# A nanobody against a FeoA family protein

A tryptophan, the only one in the chain, sits on a strand of this FeoA family protein from Spirochaetaceae, in a site that mixes nonpolar and charged side chains. The binder is a nanobody of 120 residues. All structures here are computed rather than measured, so every effect on binding is a prediction.

Target sequence: MCTLDRLSAGCRGVIDSLQGGNGFISRVSAIGFTPDTVVTMVSRRGRGPVLVWLRDSEVALGRGEAAKITVREVL

Starting nanobody: QVQLVESGGGLVQAGGSLRLSCAASGSTLNIYIMGWYRQAPGKQREVVATSDYDGVTIYADSVKGRFTISRDNDKNTVDLQMNNLKPEDTADYYCRAYQLRSDYDLDDYWGQGTQVTVSS

Folding the sequences together gives this model.
Amino acid sequence: MCTLDRLSAGCRGVIDSLQGGNGFISRVSAIGFTPDTVVTMVSRRGRGPVLVWLRDSEVALGRGEAAKITVREVL
Amino acid sequence: QVQLVESGGGLVQAGGSLRLSCAASGSTLNIYIMGWYRQAPGKQREVVATSDYDGVTIYADSVKGRFTISRDNDKNTVDLQMNNLKPEDTADYYCRAYQLRSDYDLDDYWGQGTQVTVSS
Repeated sequence: MCTLDRLSAGCRGVIDSLQGGNGFISRVSAIGFTPDTVVTMVSRRGRGPVLVWLRDSEVALGRGEAAKITVREVL
Repeated sequence: QVQLVESGGGLVQAGGSLRLSCAASGSTLNIYIMGWYRQAPGKQREVVATSDYDGVTIYADSVKGRFTISRDNDKNTVDLQMNNLKPEDTADYYCRAYQLRSDYDLDDYWGQGTQVTVSS
């Protein structure tokens, strides 16, 4: 278990839970960040946003936003 | 602003190899996340391989072990070496350059594509 921002580049995670206010949760859920969805970390560099694969799409998230999404790492 | 031009596609027998190249102009590739994508007739475009700023590479499961993405910052190119090709690799292959500028502000550029046909 880790937050999405800490998932190593190249690794996959399964979304476990979302934390934060209702506005944040509604918005990222509409993009596809929902429980049991697989996400792959593409790039996390410096203090800038992260890029992830979410199904067949690429999504950029702020580092603070990614820290509110808990994932189960896939071996 | 950034232009990407793919080359190296063609017809090849199953088990053969091809090397695709993507030449960039208008900016250096070292500030972009680079990727190769493909689209077979009647199917959705799918990601094949990506290479981030630090050279971390990710491959689709269907190509892992057979394809290799690589960058050449001196030539300003990104290549896809495709080995042990199969008929199911037949598709248009596209190069993409992706830059994260801020949380929600990004550059996204695509090449025109190059056709790969693998005959059995």

Numbering is sequential along each chain. Every swap is in the nanobody, and each candidate is compared with the parent sequence, meaning the best design up to that point.

## CDR3 near the target's Pro49 and Glu65

What does Ser102Val do in CDR3? Predicted affinity is lower, and the serine stays. It only grazes the target's Pro49, and the valine candidate cannot be placed reliably on the target. So faint a contact does not explain the loss.

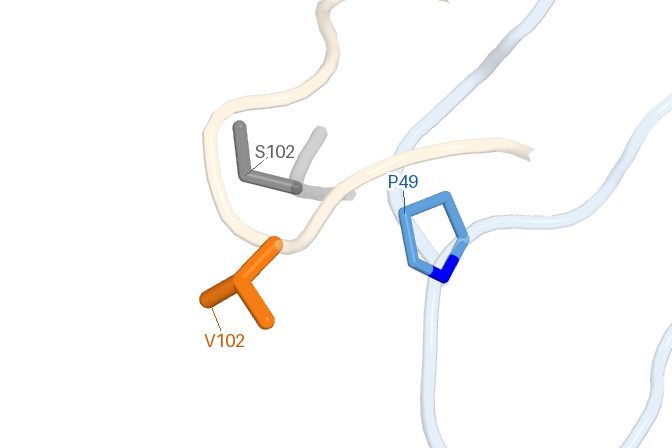
Ser102Val near Pro49, with the old side chain gray, the new one orange and the target's residues blue. Here and below, any dashes link polar atoms that lie close in one sampled model; the discussion ignores those that don't recur across predictions.

How does Tyr104Arg fare in the same loop? It is expected to reduce affinity. The tyrosine lies against the target's Glu65 and hydrogen-bonds to it. Arginine could in principle pair with that acid, but no dependable binding arrangement emerges, which suggests that opposite charge alone does not replace the ring's fit.

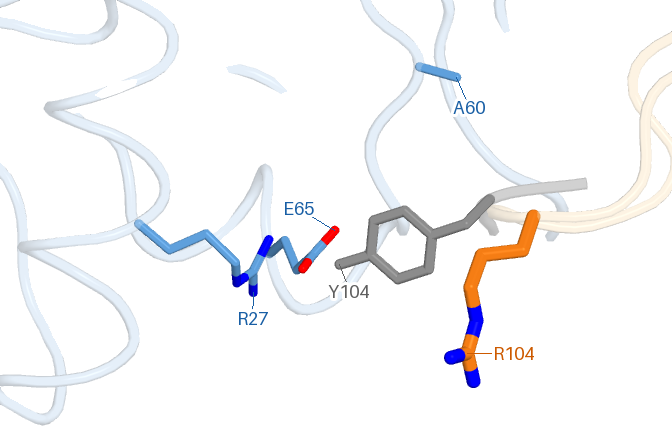
Tyr104Arg with the target's Arg27, Ala60 and Glu65.

What about Asp103Asn, next door? The swap is predicted to weaken binding. Aspartate just brushes the target's Pro49, Ala60 and Gly62. Asparagine keeps the shape without the charge, yet leaves the complex uncertain. The charge may matter, though these contacts do not show how.

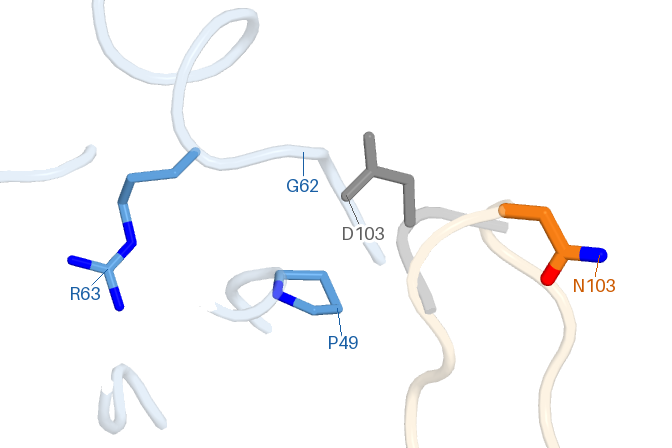
Asp103Asn, laid onto the parent's pose, with the target's Pro49, Gly62 and Arg63.

## The surface around the target's Leu51

What follows from Ile33Val in CDR1? It is expected to hurt, so the starting design remains the parent sequence. Isoleucine rests on the target's Ser43 and Leu51. Valine, one carbon shorter, may not reach as well, although its model is too uncertain to confirm that.

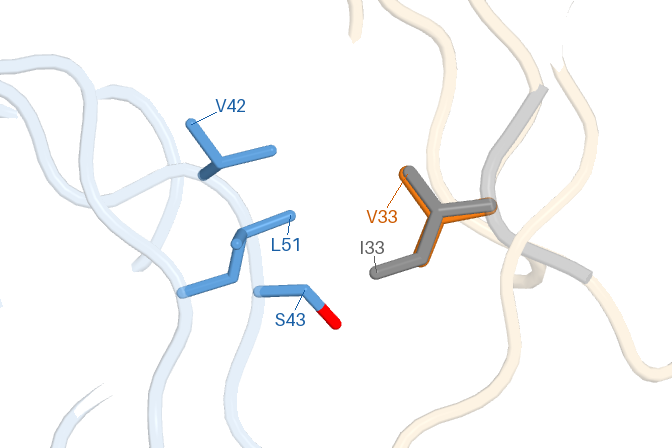
Ile33Val with the target's Val42, Ser43 and Leu51.

What happens with Asp52Ser/Ile58Pro/Leu100Phe, spanning CDR2 and CDR3? Predicted affinity is much higher, and this candidate becomes the parent sequence. Where Asp52 only skims the target, Ser52 nestles against its Val42 and hydrogen-bonds to that residue's backbone. Pro58 keeps the contact with the target's Trp53 but gives up isoleucine's contacts with Gly10, Thr40 and Val42. Phe100 covers the target's Pro49 and Leu51 as leucine does, trading Val50 for Ala60.

The nanobody also shifts on the target. Its Thr50 leaves Trp53 and hydrogen-bonds to Glu58, its Tyr53 hydrogen-bonds to Ser43, its Val56 reaches Gly10, and its Asp61 loses a salt bridge to Arg12. A backbone bond and a broad ring on a nonpolar patch are plausible gains, but no one swap can take the credit.

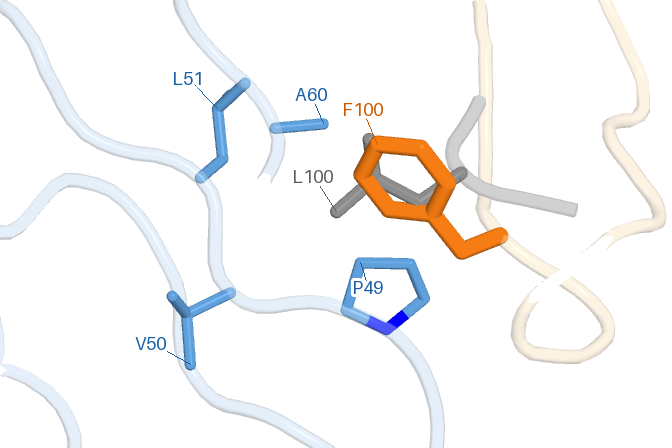
Leu100Phe with the target's Pro49, Val50, Leu51 and Ala60.

What is the effect of Tyr98Phe in CDR3? It is expected to enhance affinity and is carried forward. In the parent sequence, tyrosine leans on the target's Leu51 and hydrogen-bonds to its Glu58. Phenylalanine keeps only the Leu51 contact, while the nanobody's framework Tyr37 gains packing against Glu58. The hydroxyl may be dispensable because that acid has other partners.

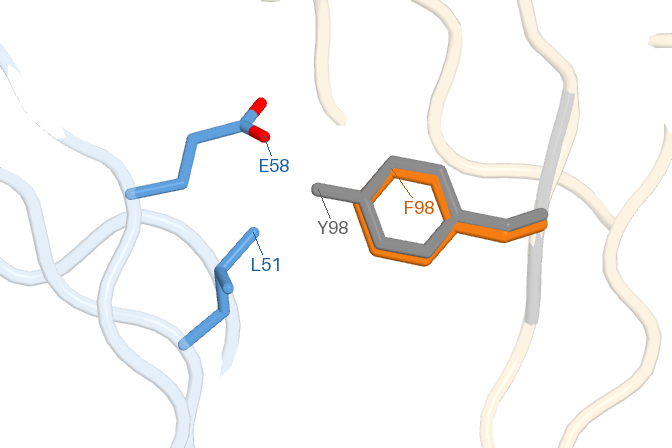
Tyr98Phe with the target's Leu51 and Glu58.

## CDR2 at the target's Trp53, and the edge of CDR1

Does Pro58Met in CDR2 alter the picture? Predicted affinity is about the same, and proline stays. Methionine keeps the contact with the target's Trp53 and extends to Thr40. A flexible nonpolar chain seems acceptable here, though the extra reach brings no clear benefit.

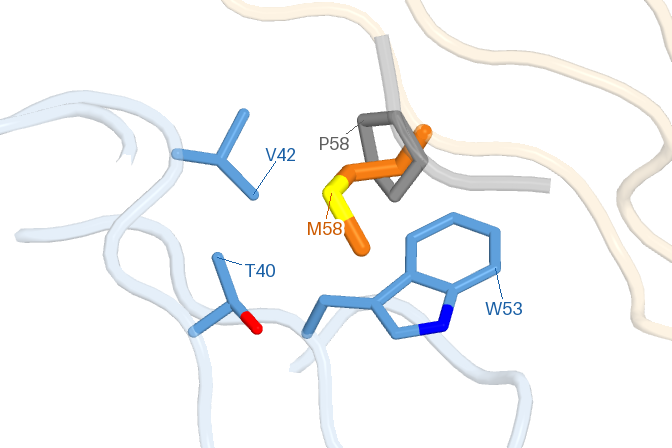
Pro58Met with the target's Thr40, Val42 and Trp53.

And Pro58Ile, which restores the starting residue? Predicted affinity is lower. Isoleucine touches the target's Thr40 and Trp53 just as methionine does, so the contacts do not explain the difference. Its branching close to the backbone may fit less comfortably.

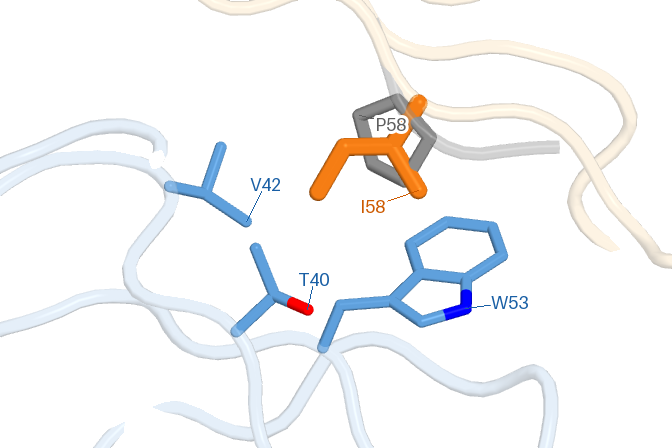
Pro58Ile with the target's Thr40, Val42 and Trp53.

What comes of Asn30Gly in CDR1? It is expected to make little difference and is not adopted. Asparagine makes only glancing contact with the target's Arg45, and glycine has no lasting contact at all, as befits a position on the fringe.

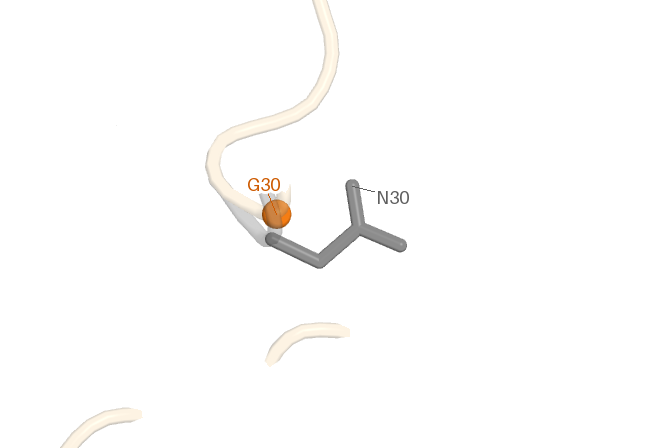
Asn30Gly, with no target residue close enough to be drawn.

## Near the target's Glu58, Trp53 and Pro49

How does Ser52Gly/Arg96Leu/Asp103Tyr compare? It is predicted to weaken binding greatly, and the complex cannot be modeled with confidence. Glycine removes the CDR2 side chain that engages the target's Val42. In CDR3, leucine cannot make arginine's salt bridge to the target's Glu58, and tyrosine adds bulk where aspartate lightly meets Arg47, Gly48 and Pro49. Any of these could contribute.

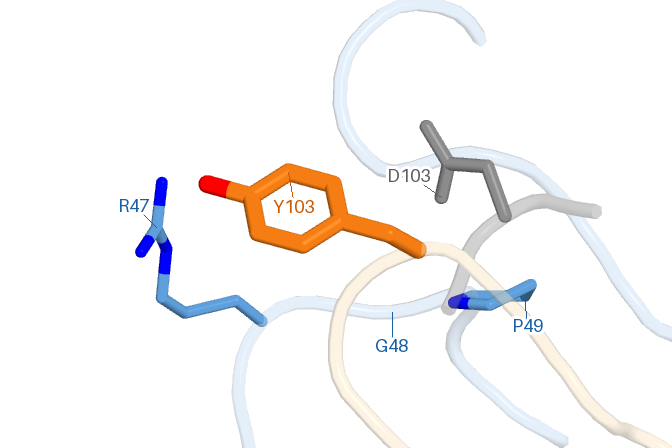
Asp103Tyr, laid onto the parent's pose, with the target's Arg47, Gly48 and Pro49.

What does Pro58Asp bring to CDR2? Predicted affinity is far lower. Proline's nonpolar ring sits against the target's Trp53, while aspartate yields no trustworthy arrangement. Pressing a charge against tryptophan would probably cost it water without offering a good partner in return.

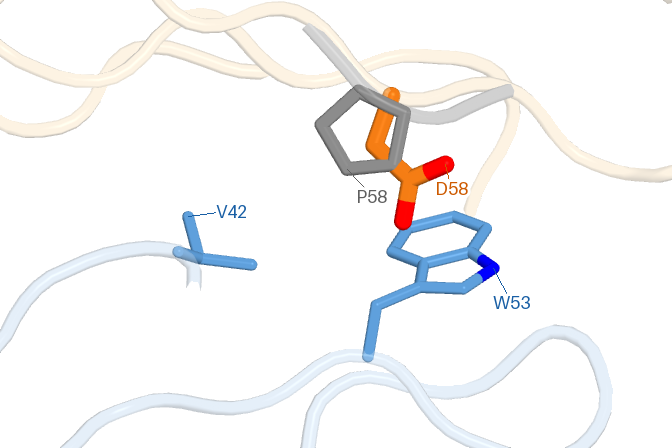
Pro58Asp, laid onto the parent's pose, with the target's Val42 and Trp53.

Where does Ser102Gly leave CDR3? Predicted affinity is essentially unchanged, and serine is retained. Both residues only brush the target's Gly48 and Pro49. Elsewhere, the nanobody's Asp54 loses its salt bridge to Arg45 with no evident penalty. Together with the valine result, this suggests that position 102 prefers a small residue.

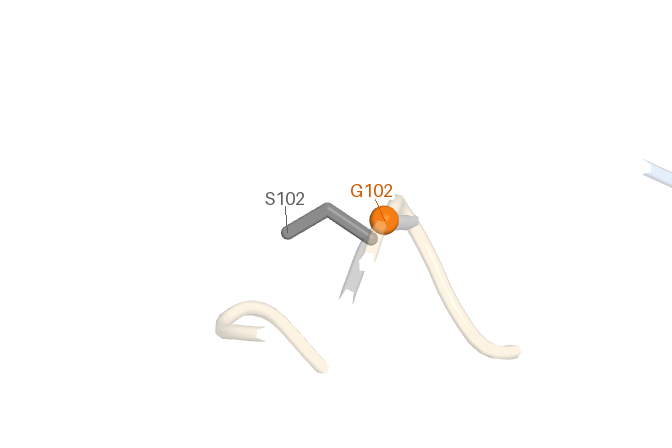
Ser102Gly, with no target residue near enough to be drawn.

What if the CDR2 swap is Pro58Ser? It is expected to hurt badly, and the nanobody's placement becomes doubtful. Serine is uncharged but small and polar, so it probably offers the target's Trp53 too little of the nonpolar surface that proline supplies.

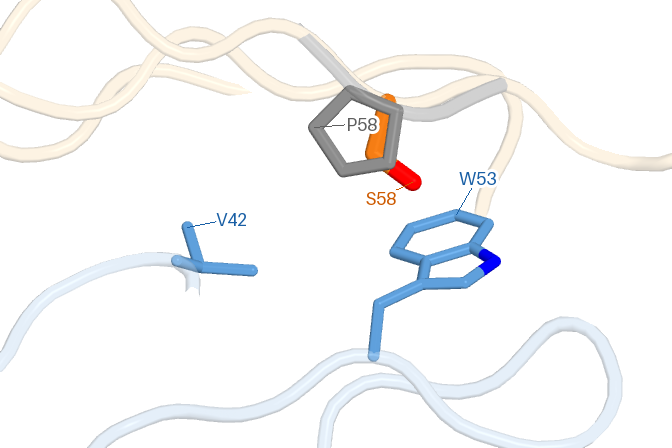
Pro58Ser, laid onto the parent's pose, with the target's Val42 and Trp53.

And with Pro58Ala? This is predicted to weaken binding sharply. Alanine still touches the target's Trp53, and the nanobody's Thr50 joins it there, so the contacts alone do not account for the drop. A single methyl group may cover too little of the ring.

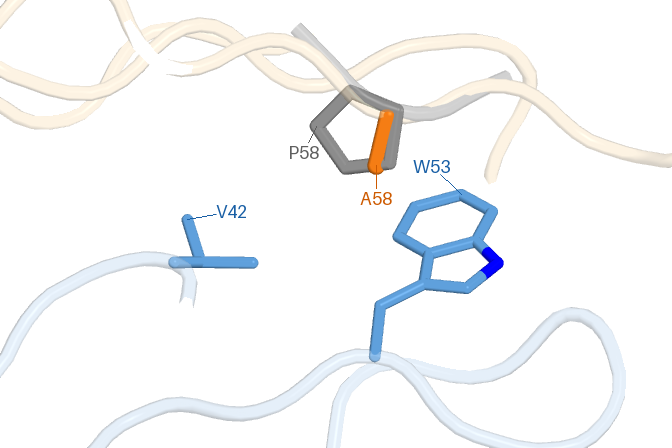
Pro58Ala with the target's Val42 and Trp53.

What does Arg96Pro do at the base of CDR3? It is expected to reduce affinity greatly, and no reliable complex emerges. Proline cannot form arginine's salt bridge to the target's Glu58, and it may also distort the backbone. Both candidates lacking Arg96 have much lower predicted affinity, which points to the bridge without isolating it.

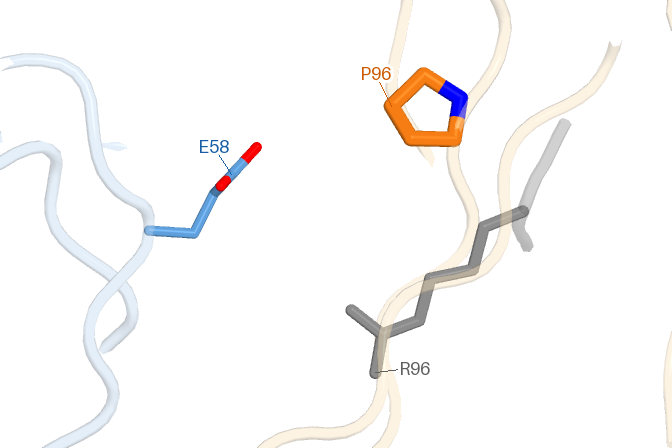
Arg96Pro with the target's Glu58.

## From the target's Ser43 to Trp53

How does Ile33Ser play out in CDR1? Predicted affinity is lower. Isoleucine presses on the target's Leu51, whereas serine only grazes Ser43, and the nanobody's Phe100 loses Leu51 too. Its Asp54 exchanges the Arg45 salt bridge for a hydrogen bond and packing with Ser43, and its Pro58 reaches Val42. These gains apparently fail to compensate; as with valine, a smaller side chain seems to leave Leu51 less well covered.

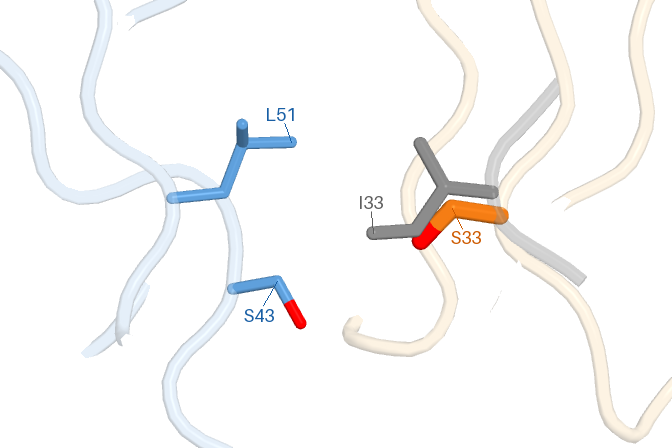
Ile33Ser with the target's Ser43 and Leu51.

What is the result of Pro58Phe in CDR2? Predicted affinity falls steeply, and proline stays. An aromatic ring could in principle replace proline against the target's Trp53, but the modeled complex is unreliable. Phenylalanine may be too bulky and rigid for the space.

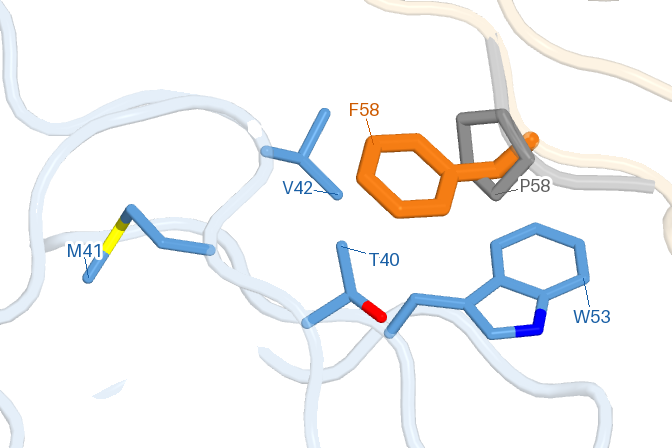
Pro58Phe, laid onto the parent's pose, with the target's Thr40, Met41, Val42 and Trp53.

What about Tyr53Glu, also in CDR2? It is expected to help, and the swap is kept. In the parent sequence, tyrosine simply lies along the target's Arg45. Glutamate preserves that contact and hydrogen-bonds to Ser43, while the nanobody's Ile33 gains Ser43 and its Pro58 gains Val42. An acid plausibly suits this arginine-rich stretch, although the modeled salt bridge to Arg45 belongs to the neighboring Asp54.

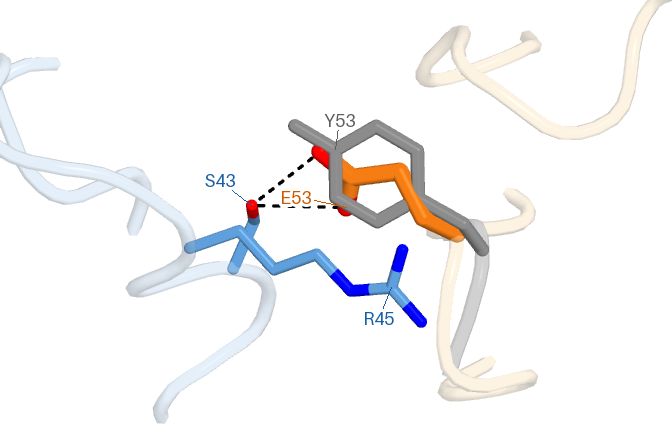
Tyr53Glu with the target's Ser43 and Arg45.

## The whole interface

The best design overall carries Asp52Ser/Tyr53Glu/Ile58Pro/Tyr98Phe/Leu100Phe. Its predicted affinity is far higher than that of the starting nanobody, and its interface is modeled with confidence.

Final nanobody: QVQLVESGGGLVQAGGSLRLSCAASGSTLNIYIMGWYRQAPGKQREVVATSSEDGVTPYADSVKGRFTISRDNDKNTVDLQMNNLKPEDTADYYCRAFQFRSDYDLDDYWGQGTQVTVSS

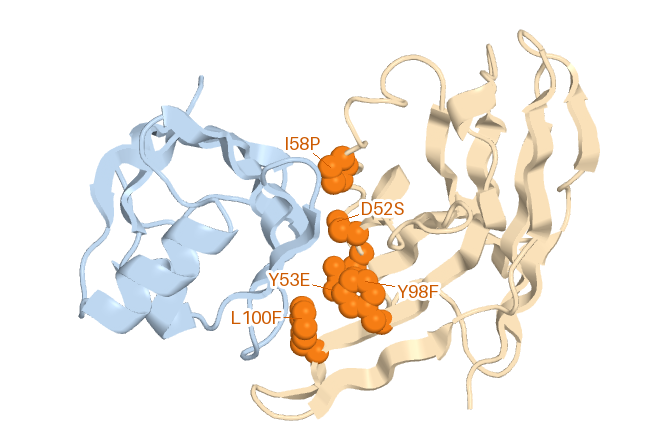
The final complex, with the target pale blue, the nanobody pale orange and the side chains that differ from the start as orange spheres.

What does this target want from a binder? The predictions favor nonpolar cover for its Leu51, supplied by the nanobody's Ile33, Phe98 and Phe100. Against the target's Trp53 they favor proline at position 58, with methionine about equal and isoleucine behind. The nanobody's Val47 also rests on that tryptophan, and its Val56 covers Ala9, Gly10 and Val42.

Among polar contacts, the predictions favor Arg96 opposite the target's Glu58, supported by hydrogen bonds from the nanobody's Tyr37 and Thr50. In CDR2, Ser52 bonds to the backbone of the target's Val42, while Glu53 and Asp54 face its Ser43 and Arg45. The support for Ser52 and Phe100 comes from a combined swap, so their separate worth is unknown.

The predictions argue against shrinking Ile33, replacing Arg96, or putting a tiny, polar, charged or aromatic side chain at position 58. They also favor keeping position 102 small and leaving Asp103 and Tyr104 in place, though the alternatives there mostly give uncertain structures.